# How a nanobody meets a bacterial hemoglobin

The starting design is a 122-residue nanobody that sits against a hemoglobin from Alphaproteobacteria, mainly through its third binding loop, CDR3.

Target sequence: MTSILDQIGGEEALRRLVNRFYDLVETDPRGRQILHLHFRGHGLSHVREEQFNFLSGFLGGRRYYLEKHGNMDVKTMHAHIPIRAGDADDWLALMDQAILDCGLSGPHVDRMRATFTRVAHVLVNDLPASGIPA

Starting nanobody: QVQLVESGGGLVQAGGSLRLSCAASGFTFSIYDMAWFRRAPGKEREFVAAINAGGGSTFYTDSVKGRFTISRDHAKNTVSLQMNSLRPEDTAVYYCAAVVNEIEELRSREYWGQGTRVTVSA

Predicted complex (target, then binder):
């Protein structure tokens, strides 16, 4: 009946979470590599919206990302970017802090965290580091 | 083998109605969200309507809201698009899609039908 998205408070709550997460990425030392990866992939002005669009559908809500792009293949979009286990750990740590900052808790949030853990580990790859300046 | 087969397209006058149907087989219908997309001549495929796996939530692109209704029938493994008050700009090939998240691959799995043509004459 109710999705994880509905249980955390719907699209408004998710937008607050995404915005808080990227605020932390921009200010916390653990966000430095994540921020660098965004410069290599896409412009900053769209990253918050793209993350919201993806997570909405991923958490059982409206699939904005699919509506806009016709598919959802985040792993392929990141296939050329070196992502290490430490990067996944940093992403998860900052997301956990954003969840706390937004006051989210309970079994539905525990399920969401488990999903995020799985997602972050899927992106880890063995690509060699690139020397291309940002 | 996964199959999505659309039917119900045709030629209709502006202001008229059509009902599209999509028969699904070869997968567990109840866990898939279902959607309709359309492709007008010379344009990219665009989203029209979606219904979640449970059937409780529906979504529409703005230009069809209030005129089109998506529904699904779990007993028949079908999804339908009732199109009312049709306009010439609704002319397109309409595609049925079945969508589920593949969390381990961080992507959605999408199956697509071959399409059914709708032509709305002025």
């Amino acid at each position: 009946m109710t999705s994880i998205l509905d249980q955390i408070g719907g699209e408004e709550a998710l937008r607050r979470l995404v915005n808080r997460f990227y605020d932390l990425v921009e200010t916390d030392p653990r966000g430095r590599q994540i921020l660098h990866l965004h410069f290599r992939g896409h412009g900053l002005s769209h990253v918050r919206e793209e993350q919201f669009n993806f997570l909405s559908g991923f958490l059982g809500g409206r699939r904005y990302y699919l509506e806009k792009h016709g598919n959802m293949d985040v792993k392929t979009m990141h296939a050329h970017i070196p992502i290490r286990a430490g990067d996944a750990d940093d992403w998860l740590a900052l997301m956990d802090q954003a969840i706390l900052d937004c006051g989210l808790s309970g079994p539905h949030v525990d399920r969401m965290r488990a999903t995020f853990t799985r997602v972050a580990h899927v992106l880890v790859n063995d690509l060699p580091a690139s020397g291309i300046p940002a | 083998q996964v199959q999505l087969v659309e039917s119900g397209g045709g030629l209709v006058q502006a202001g008229g109605s059509l009902r599209l149907s999509c028969a699904a087989s070869g997968f567990t219908f109840s866990i898939y969200d279902m959607a309709w997309f359309r492709r007008a001549p010379g344009k990219e495929r665009e989203f029209v309507a979606a219904i979640n796996a449970g059937g409780g939530s529906t979504f529409y692109t703005d230009s069809v809201k209030g005129r089109f209704t998506i529904s699904r029938d779990h007993a028949k493994n079908t999804v339908s698009l009732q199109m009312n008050s049709l306009r010439p700009e609704d002319t397109a090939v309409y595609y049925c899609a079945a969508v589920v998240n593949e969390i381990e691959e961080l992507r959605s799995r999408e199956y697509w039908g071959q399409g059914t043509r709708v032509t709305v004459s002025a």

Residues are numbered sequentially along each chain, without an antibody scheme. All structures and shifts in binding here are computed predictions rather than measurements.

In CDR3, Leu106 nestles among the target's Phe54, Phe58, Val74, Val119, Val122 and Leu123, while Ser108 pairs backbone to backbone with target Met72. The binder's Asp33, Val99 and Asn101 gather around target Arg63, and Phe59, in CDR2, rests against target Arg62.

## The polar side chains of CDR3

Does Asn101→Asp help or hurt binding? It is predicted to hurt. A hydrogen bond to target Arg63 becomes a salt bridge, and the aspartate also touches target Phe58. That looks favorable, so the contacts do not explain the loss.

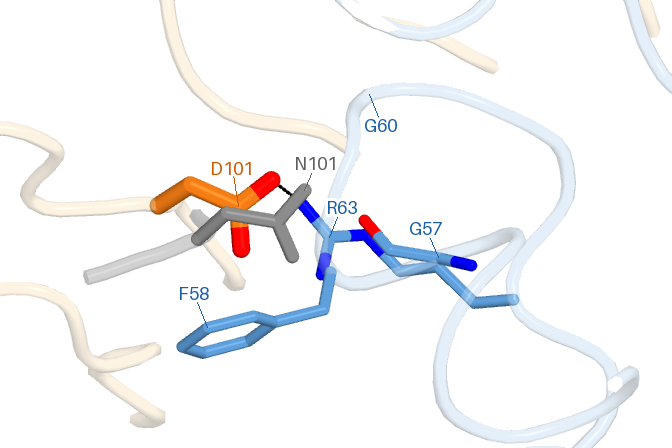
Asn101→Asp, with the old side chain gray, the new one orange, and target residues including Phe58 and Arg63 blue. Only one of the repeated predictions is pictured each time, with dashes for its possible hydrogen bonds; the text follows the consensus of the predictions, so the two can differ.

Would Glu104→Arg compromise the binder's hold? Probably not, as the predicted hold stays about the same. Reversing the charge removes a salt bridge to target Arg118 and leaves the arginine without a lasting partner, suggesting that this bridge contributes little here.

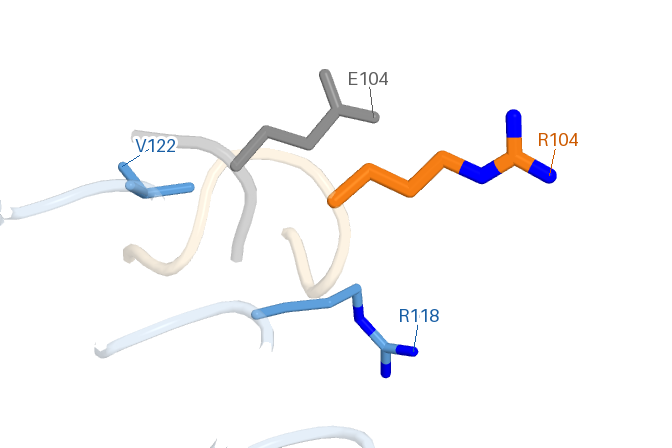
Glu104→Arg beside target Arg118 and Val122.

Relative to the starting design, should Arg107→Tyr raise or lower binding? Neither, by the prediction. The side chain leaves target Asp73 for Lys75 and Val122. Other contacts form, but binder Ser108 loses its backbone pairing with target Met72, so gains and losses may cancel. The starting design stays.

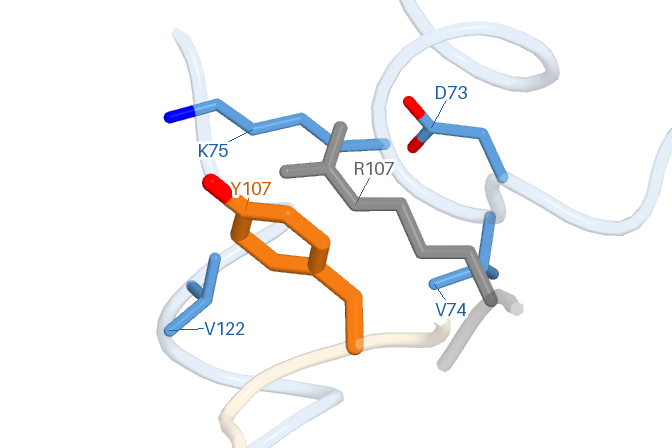
Arg107→Tyr with target Asp73, Lys75 and Val122.

## The hydrophobic patch and CDR2

Is Phe59→Val/Leu106→Arg helpful, harmful or neutral? Very harmful to predicted binding. The mutant has no reliable placement on the target. Pushing a charge into the hydrophobic patch is a plausible cause, but the ring against target Arg62 disappears too, so neither change can be singled out.

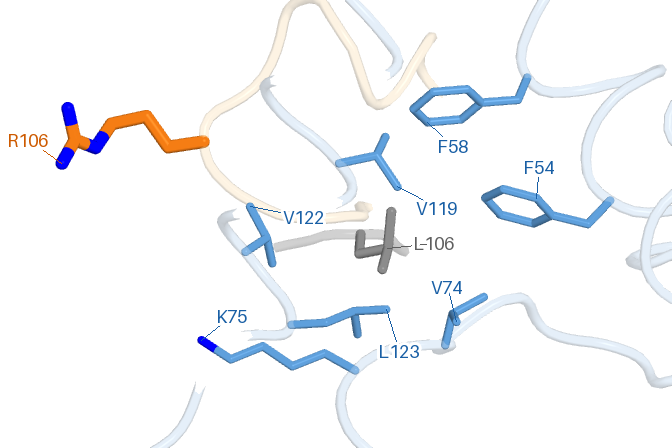
Leu106→Arg, overlaid on the earlier pose, among target Phe58, Val74, Val119 and Val122.

Does Asn52→Lys/Gly54→Lys compromise recognition of the target? No, predicted recognition improves. Neither original residue has a steady partner, whereas Lys52 hydrogen-bonds to the backbone of target Gly61 and Lys54 lies against target Met1. Their longer reach seems to outweigh placing Lys52 near the target's positive Arg63. Both are carried forward.

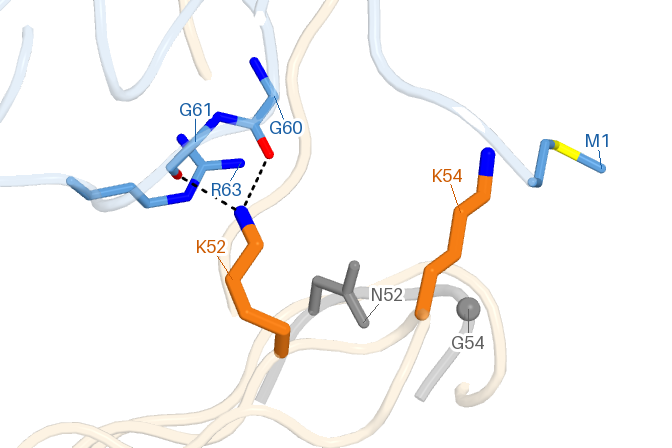
Asn52→Lys/Gly54→Lys with target Met1, Gly61 and Arg63.

Would Phe59→Gln make a stronger or weaker binder? A weaker one is expected. Glutamine still lies against target Arg62 and even adds a hydrogen bond to it. A broad aromatic face probably suits this arginine better than a flexible amide, which must shed water to form its bond.

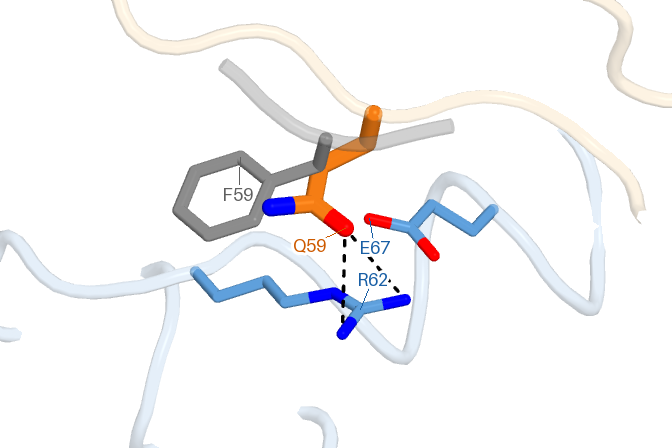
Phe59→Gln near target Arg62 and Glu67.

## Along CDR3

Does Asn101→Thr/Arg107→Trp hurt or help? It does neither to computed binding. Threonine keeps the hydrogen bond to target Arg63 but drops those to the backbone of Gly57 and Phe58. Binder Ile103 picks up target Thr115, while position 107 has no steady partner before or after. The pair is not kept.

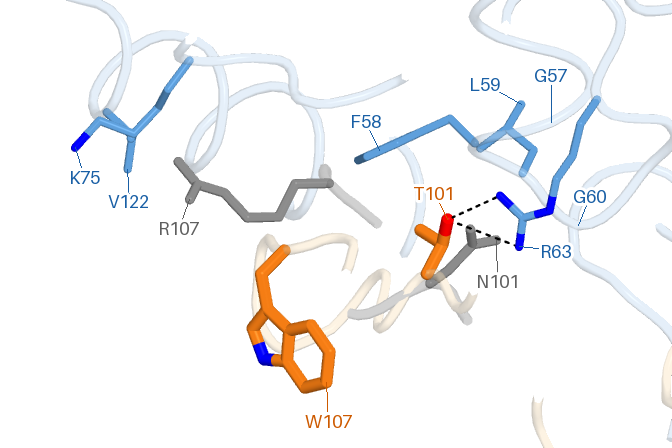
Asn101→Thr/Arg107→Trp with target Phe58, Arg63, Lys75 and Val122.

Is Glu110→Tyr likely to loosen the binder's grip? No, the modelled grip tightens. Glutamate touches target Asn71 and bonds to the Met72 backbone, whereas tyrosine lies over Leu66 and Gly70, a surface that plausibly suits a flat ring. The binder shifts, its Leu106 gaining a backbone hydrogen bond with target Val74 and its Ser108 reaching target Leu66. This becomes the best design so far.

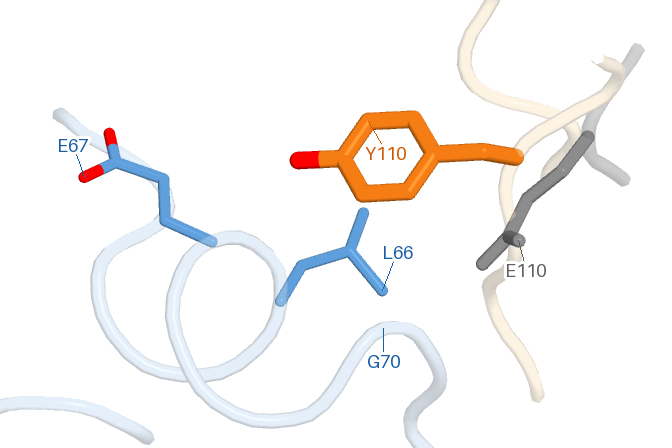
Glu110→Tyr beside target Leu66, Glu67 and Gly70.

Against that design, would Tyr110→Ser be expected to raise or lower binding? Most likely lower it. Serine only grazes target Asn71 and seems too small to cover Leu66 and Gly70. The backbone bond to target Val74 also disappears, suggesting that the ring helps position the loop.

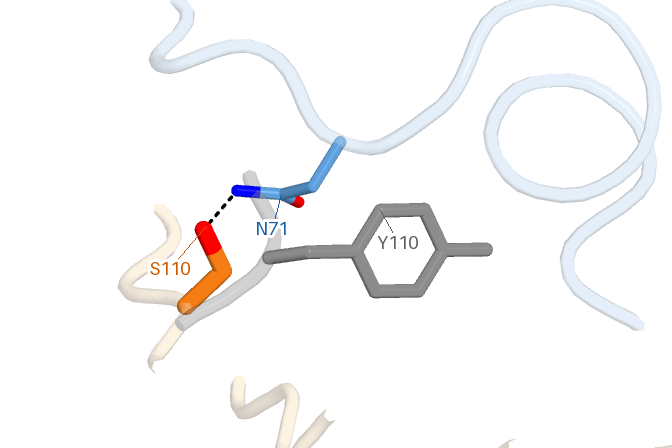
Tyr110→Ser near target Asn71.

## CDR3 and its neighboring loops

How does Asp33→Pro/Tyr110→Phe rate? It hurts predicted binding badly, leaving no convincing docked arrangement. Proline removes the CDR1 salt bridge to target Arg63 and constrains the backbone, while phenylalanine keeps a ring and loses only the hydroxyl. Proline is the likelier cause, though neither change is tested alone.

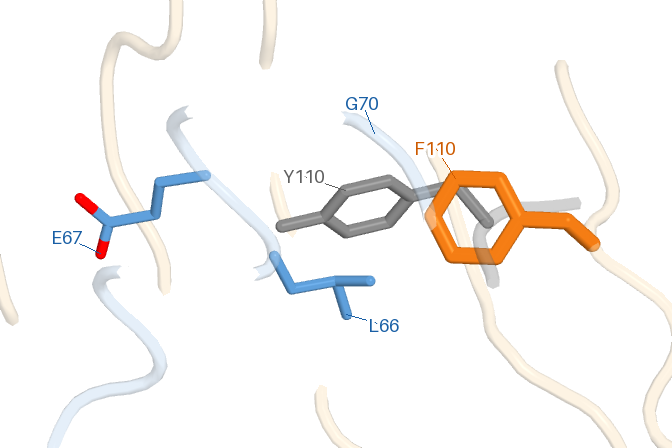
Tyr110→Phe, overlaid on the earlier pose, with target Leu66 and Gly70.

Is recognition compromised by Phe59→Leu/Ser108→Ile? Yes, severely, in the prediction, and the binder's placement becomes uncertain. The ring against target Gly61 and Arg62 is gone, and a branched side chain might disturb the backbone pairing with target Met72. Either or both could matter.

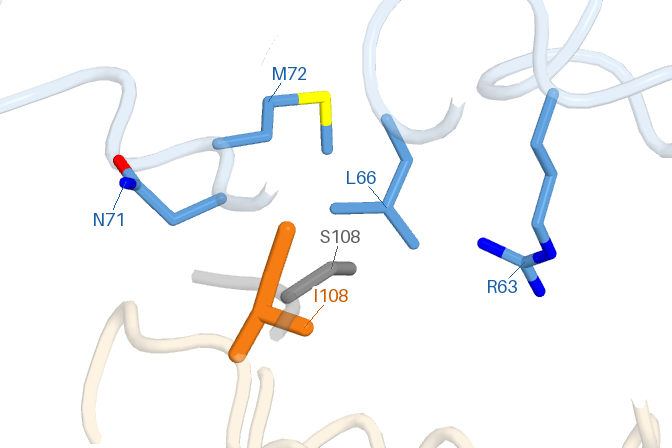
Ser108→Ile, overlaid on the earlier pose, with target Leu66 and Met72.

With Leu106→Gly/Tyr110→Asn, is the binder stronger or weaker? Neither, as its predicted binding is comparable. Leucine's packing against target Val74 and Val119 and tyrosine's against Leu66 and Gly70 give way to glancing contacts. The binder shifts, and its framework Phe37 takes over target Leu66 and Gly70. That may compensate, though it hardly explains tolerating so much lost packing. The leucine and tyrosine stay.

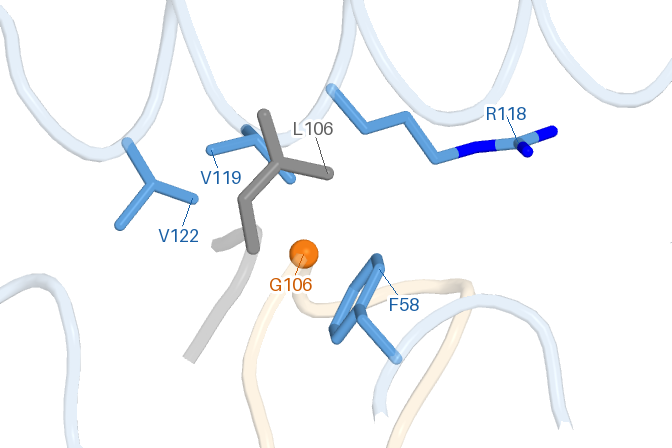
Leu106→Gly with target Phe58, Arg118, Val119 and Val122.

## Around target Arg63, Leu66 and Lys75

Will Asn101→Asp/Ile103→Asp help or hurt binding? The pair is predicted to help. Asp101 turns a faint contact with target Arg63 into a salt bridge, and Asp103 bridges to target Lys75, where isoleucine had no steady partner. Binder Glu104 also regains its bridge to target Arg118. Since Asp101 alone fared worse in the starting design, the gain may come from Asp103, the pairing or the altered surroundings. Both aspartates are carried forward.

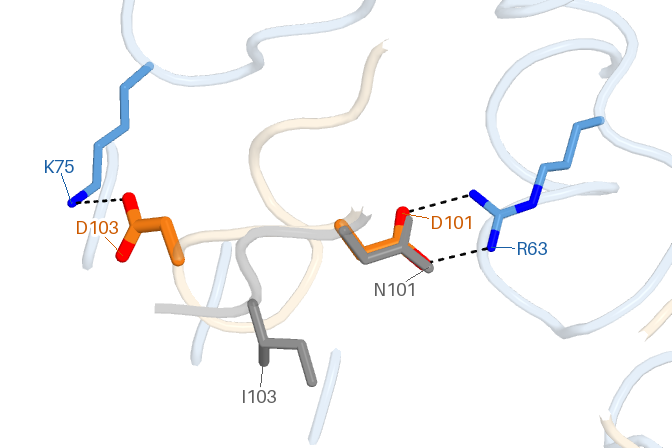
Asn101→Asp/Ile103→Asp with target Arg63 and Lys75.

Would Tyr110→Asn now weaken the hold? Yes, a large loss is predicted. Asparagine trades the ring's packing for a hydrogen bond to the backbone of target Gly70. Binder Phe37 again moves in, but the shifted pose loses the salt bridges to target Lys75 and Arg118. The earlier design that tolerated asparagine alongside Gly106 had neither bridge to lose, which may explain the difference.

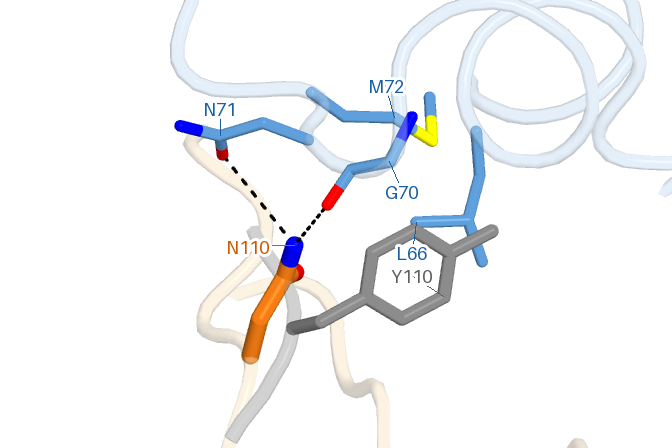
Tyr110→Asn beside target Leu66, Gly70, Asn71 and Met72.

## The target's Gly61 loop and Met72 strand

Compared with the best design so far, should Lys52→Glu/Arg107→Phe raise or lower binding? It is expected to lower it sharply. No dependable complex emerges. Glutamate cannot donate lysine's hydrogen bond to target Gly61, and phenylalanine removes a positive charge beside target Asp73, but their shares of the loss are unknown.

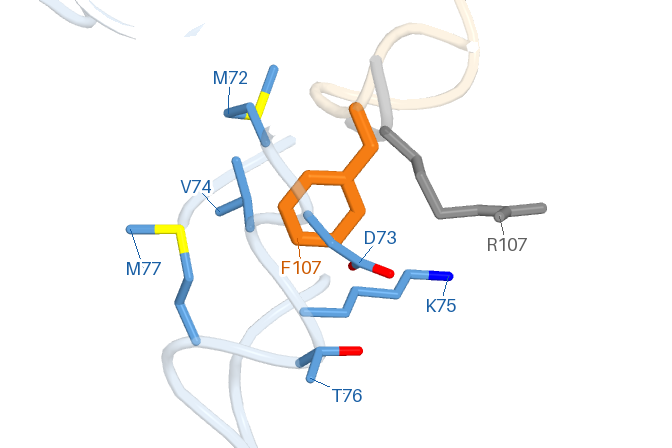
Arg107→Phe, overlaid on the earlier pose, near target Asp73 and Lys75.

Does Val99→Glu/Ser108→Asn count as helpful, harmful or neutral? Strongly harmful to modelled binding, with no trustworthy pose. Valine lies against target Arg63 and Leu66, and serine against Leu66 and Met72. Glutamate might pair with the arginine, but burying larger polar groups here could cost more than it returns.

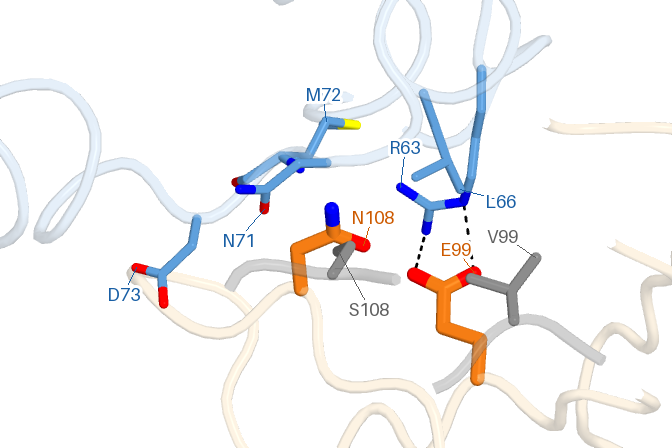
Val99→Glu/Ser108→Asn, overlaid on the earlier pose, with target Arg63, Leu66 and Met72.

Does Phe59→Trp/Ser108→Phe impair recognition? Yes, predicted recognition suffers. Both larger residues keep their predecessors' contacts, yet the hydrogen bond to target Gly61 and the bridges to target Lys75 and Arg118 disappear. The extra bulk may fit locally while unsettling other parts of the interface.

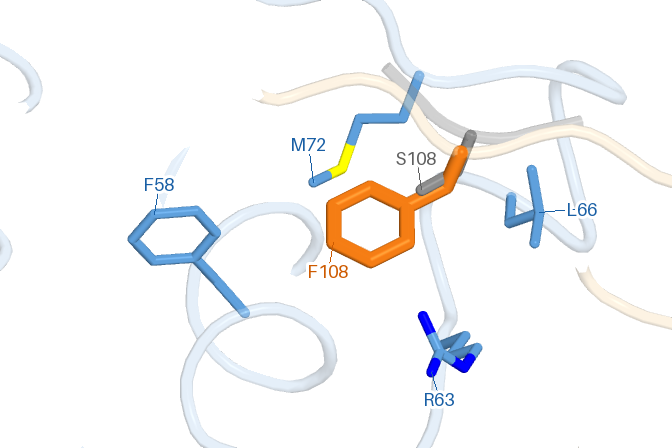
Ser108→Phe among target Phe58, Arg63, Leu66 and Met72.

## The whole interface

The best design overall carries Asn52→Lys/Gly54→Lys/Asn101→Asp/Ile103→Asp/Glu110→Tyr. It is predicted to bind far better than the start, with a confidently modelled interface.

Final nanobody: QVQLVESGGGLVQAGGSLRLSCAASGFTFSIYDMAWFRRAPGKEREFVAAIKAKGGSTFYTDSVKGRFTISRDHAKNTVSLQMNSLRPEDTAVYYCAAVVDEDEELRSRYYWGQGTRVTVSA

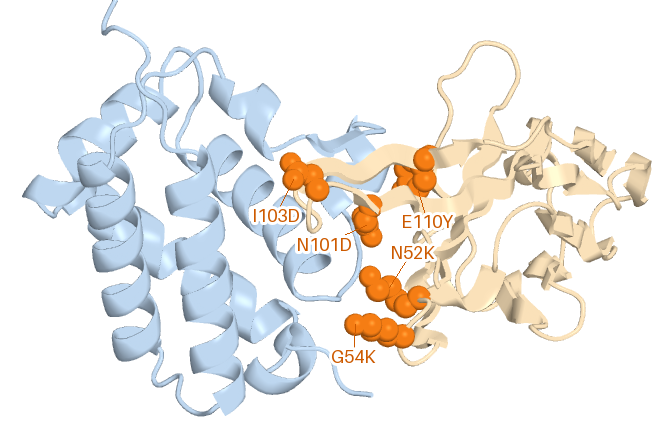
The final complex, with the target pale blue, the binder pale orange and side chains that differ from the start as orange spheres.

The predictions favor a binder with aromatic rings at positions 59 and 110: phenylalanine against target Arg62, and tyrosine over target Leu66 and Gly70. Single changes support both, with polar replacements faring worse even when they make a hydrogen bond.

They also favor acidic side chains facing the target's positive ones, with binder Asp33 and Asp101 at Arg63 and binder Asp103 at Lys75. A salt bridge is no guarantee, however: Asp101 is part of a gain only alongside Asp103, and Glu104 is dispensable in the starting design. In CDR2, lysines at 52 and 54 together extend the interface to target Gly61 and Met1.

Paired changes give more tentative advice: keep binder position 99 hydrophobic and 108 small, and avoid proline at 33, glutamate at 52 and arginine at 106. Leucine at 106 suits the target's hydrophobic patch, although one mutant manages comparably without it.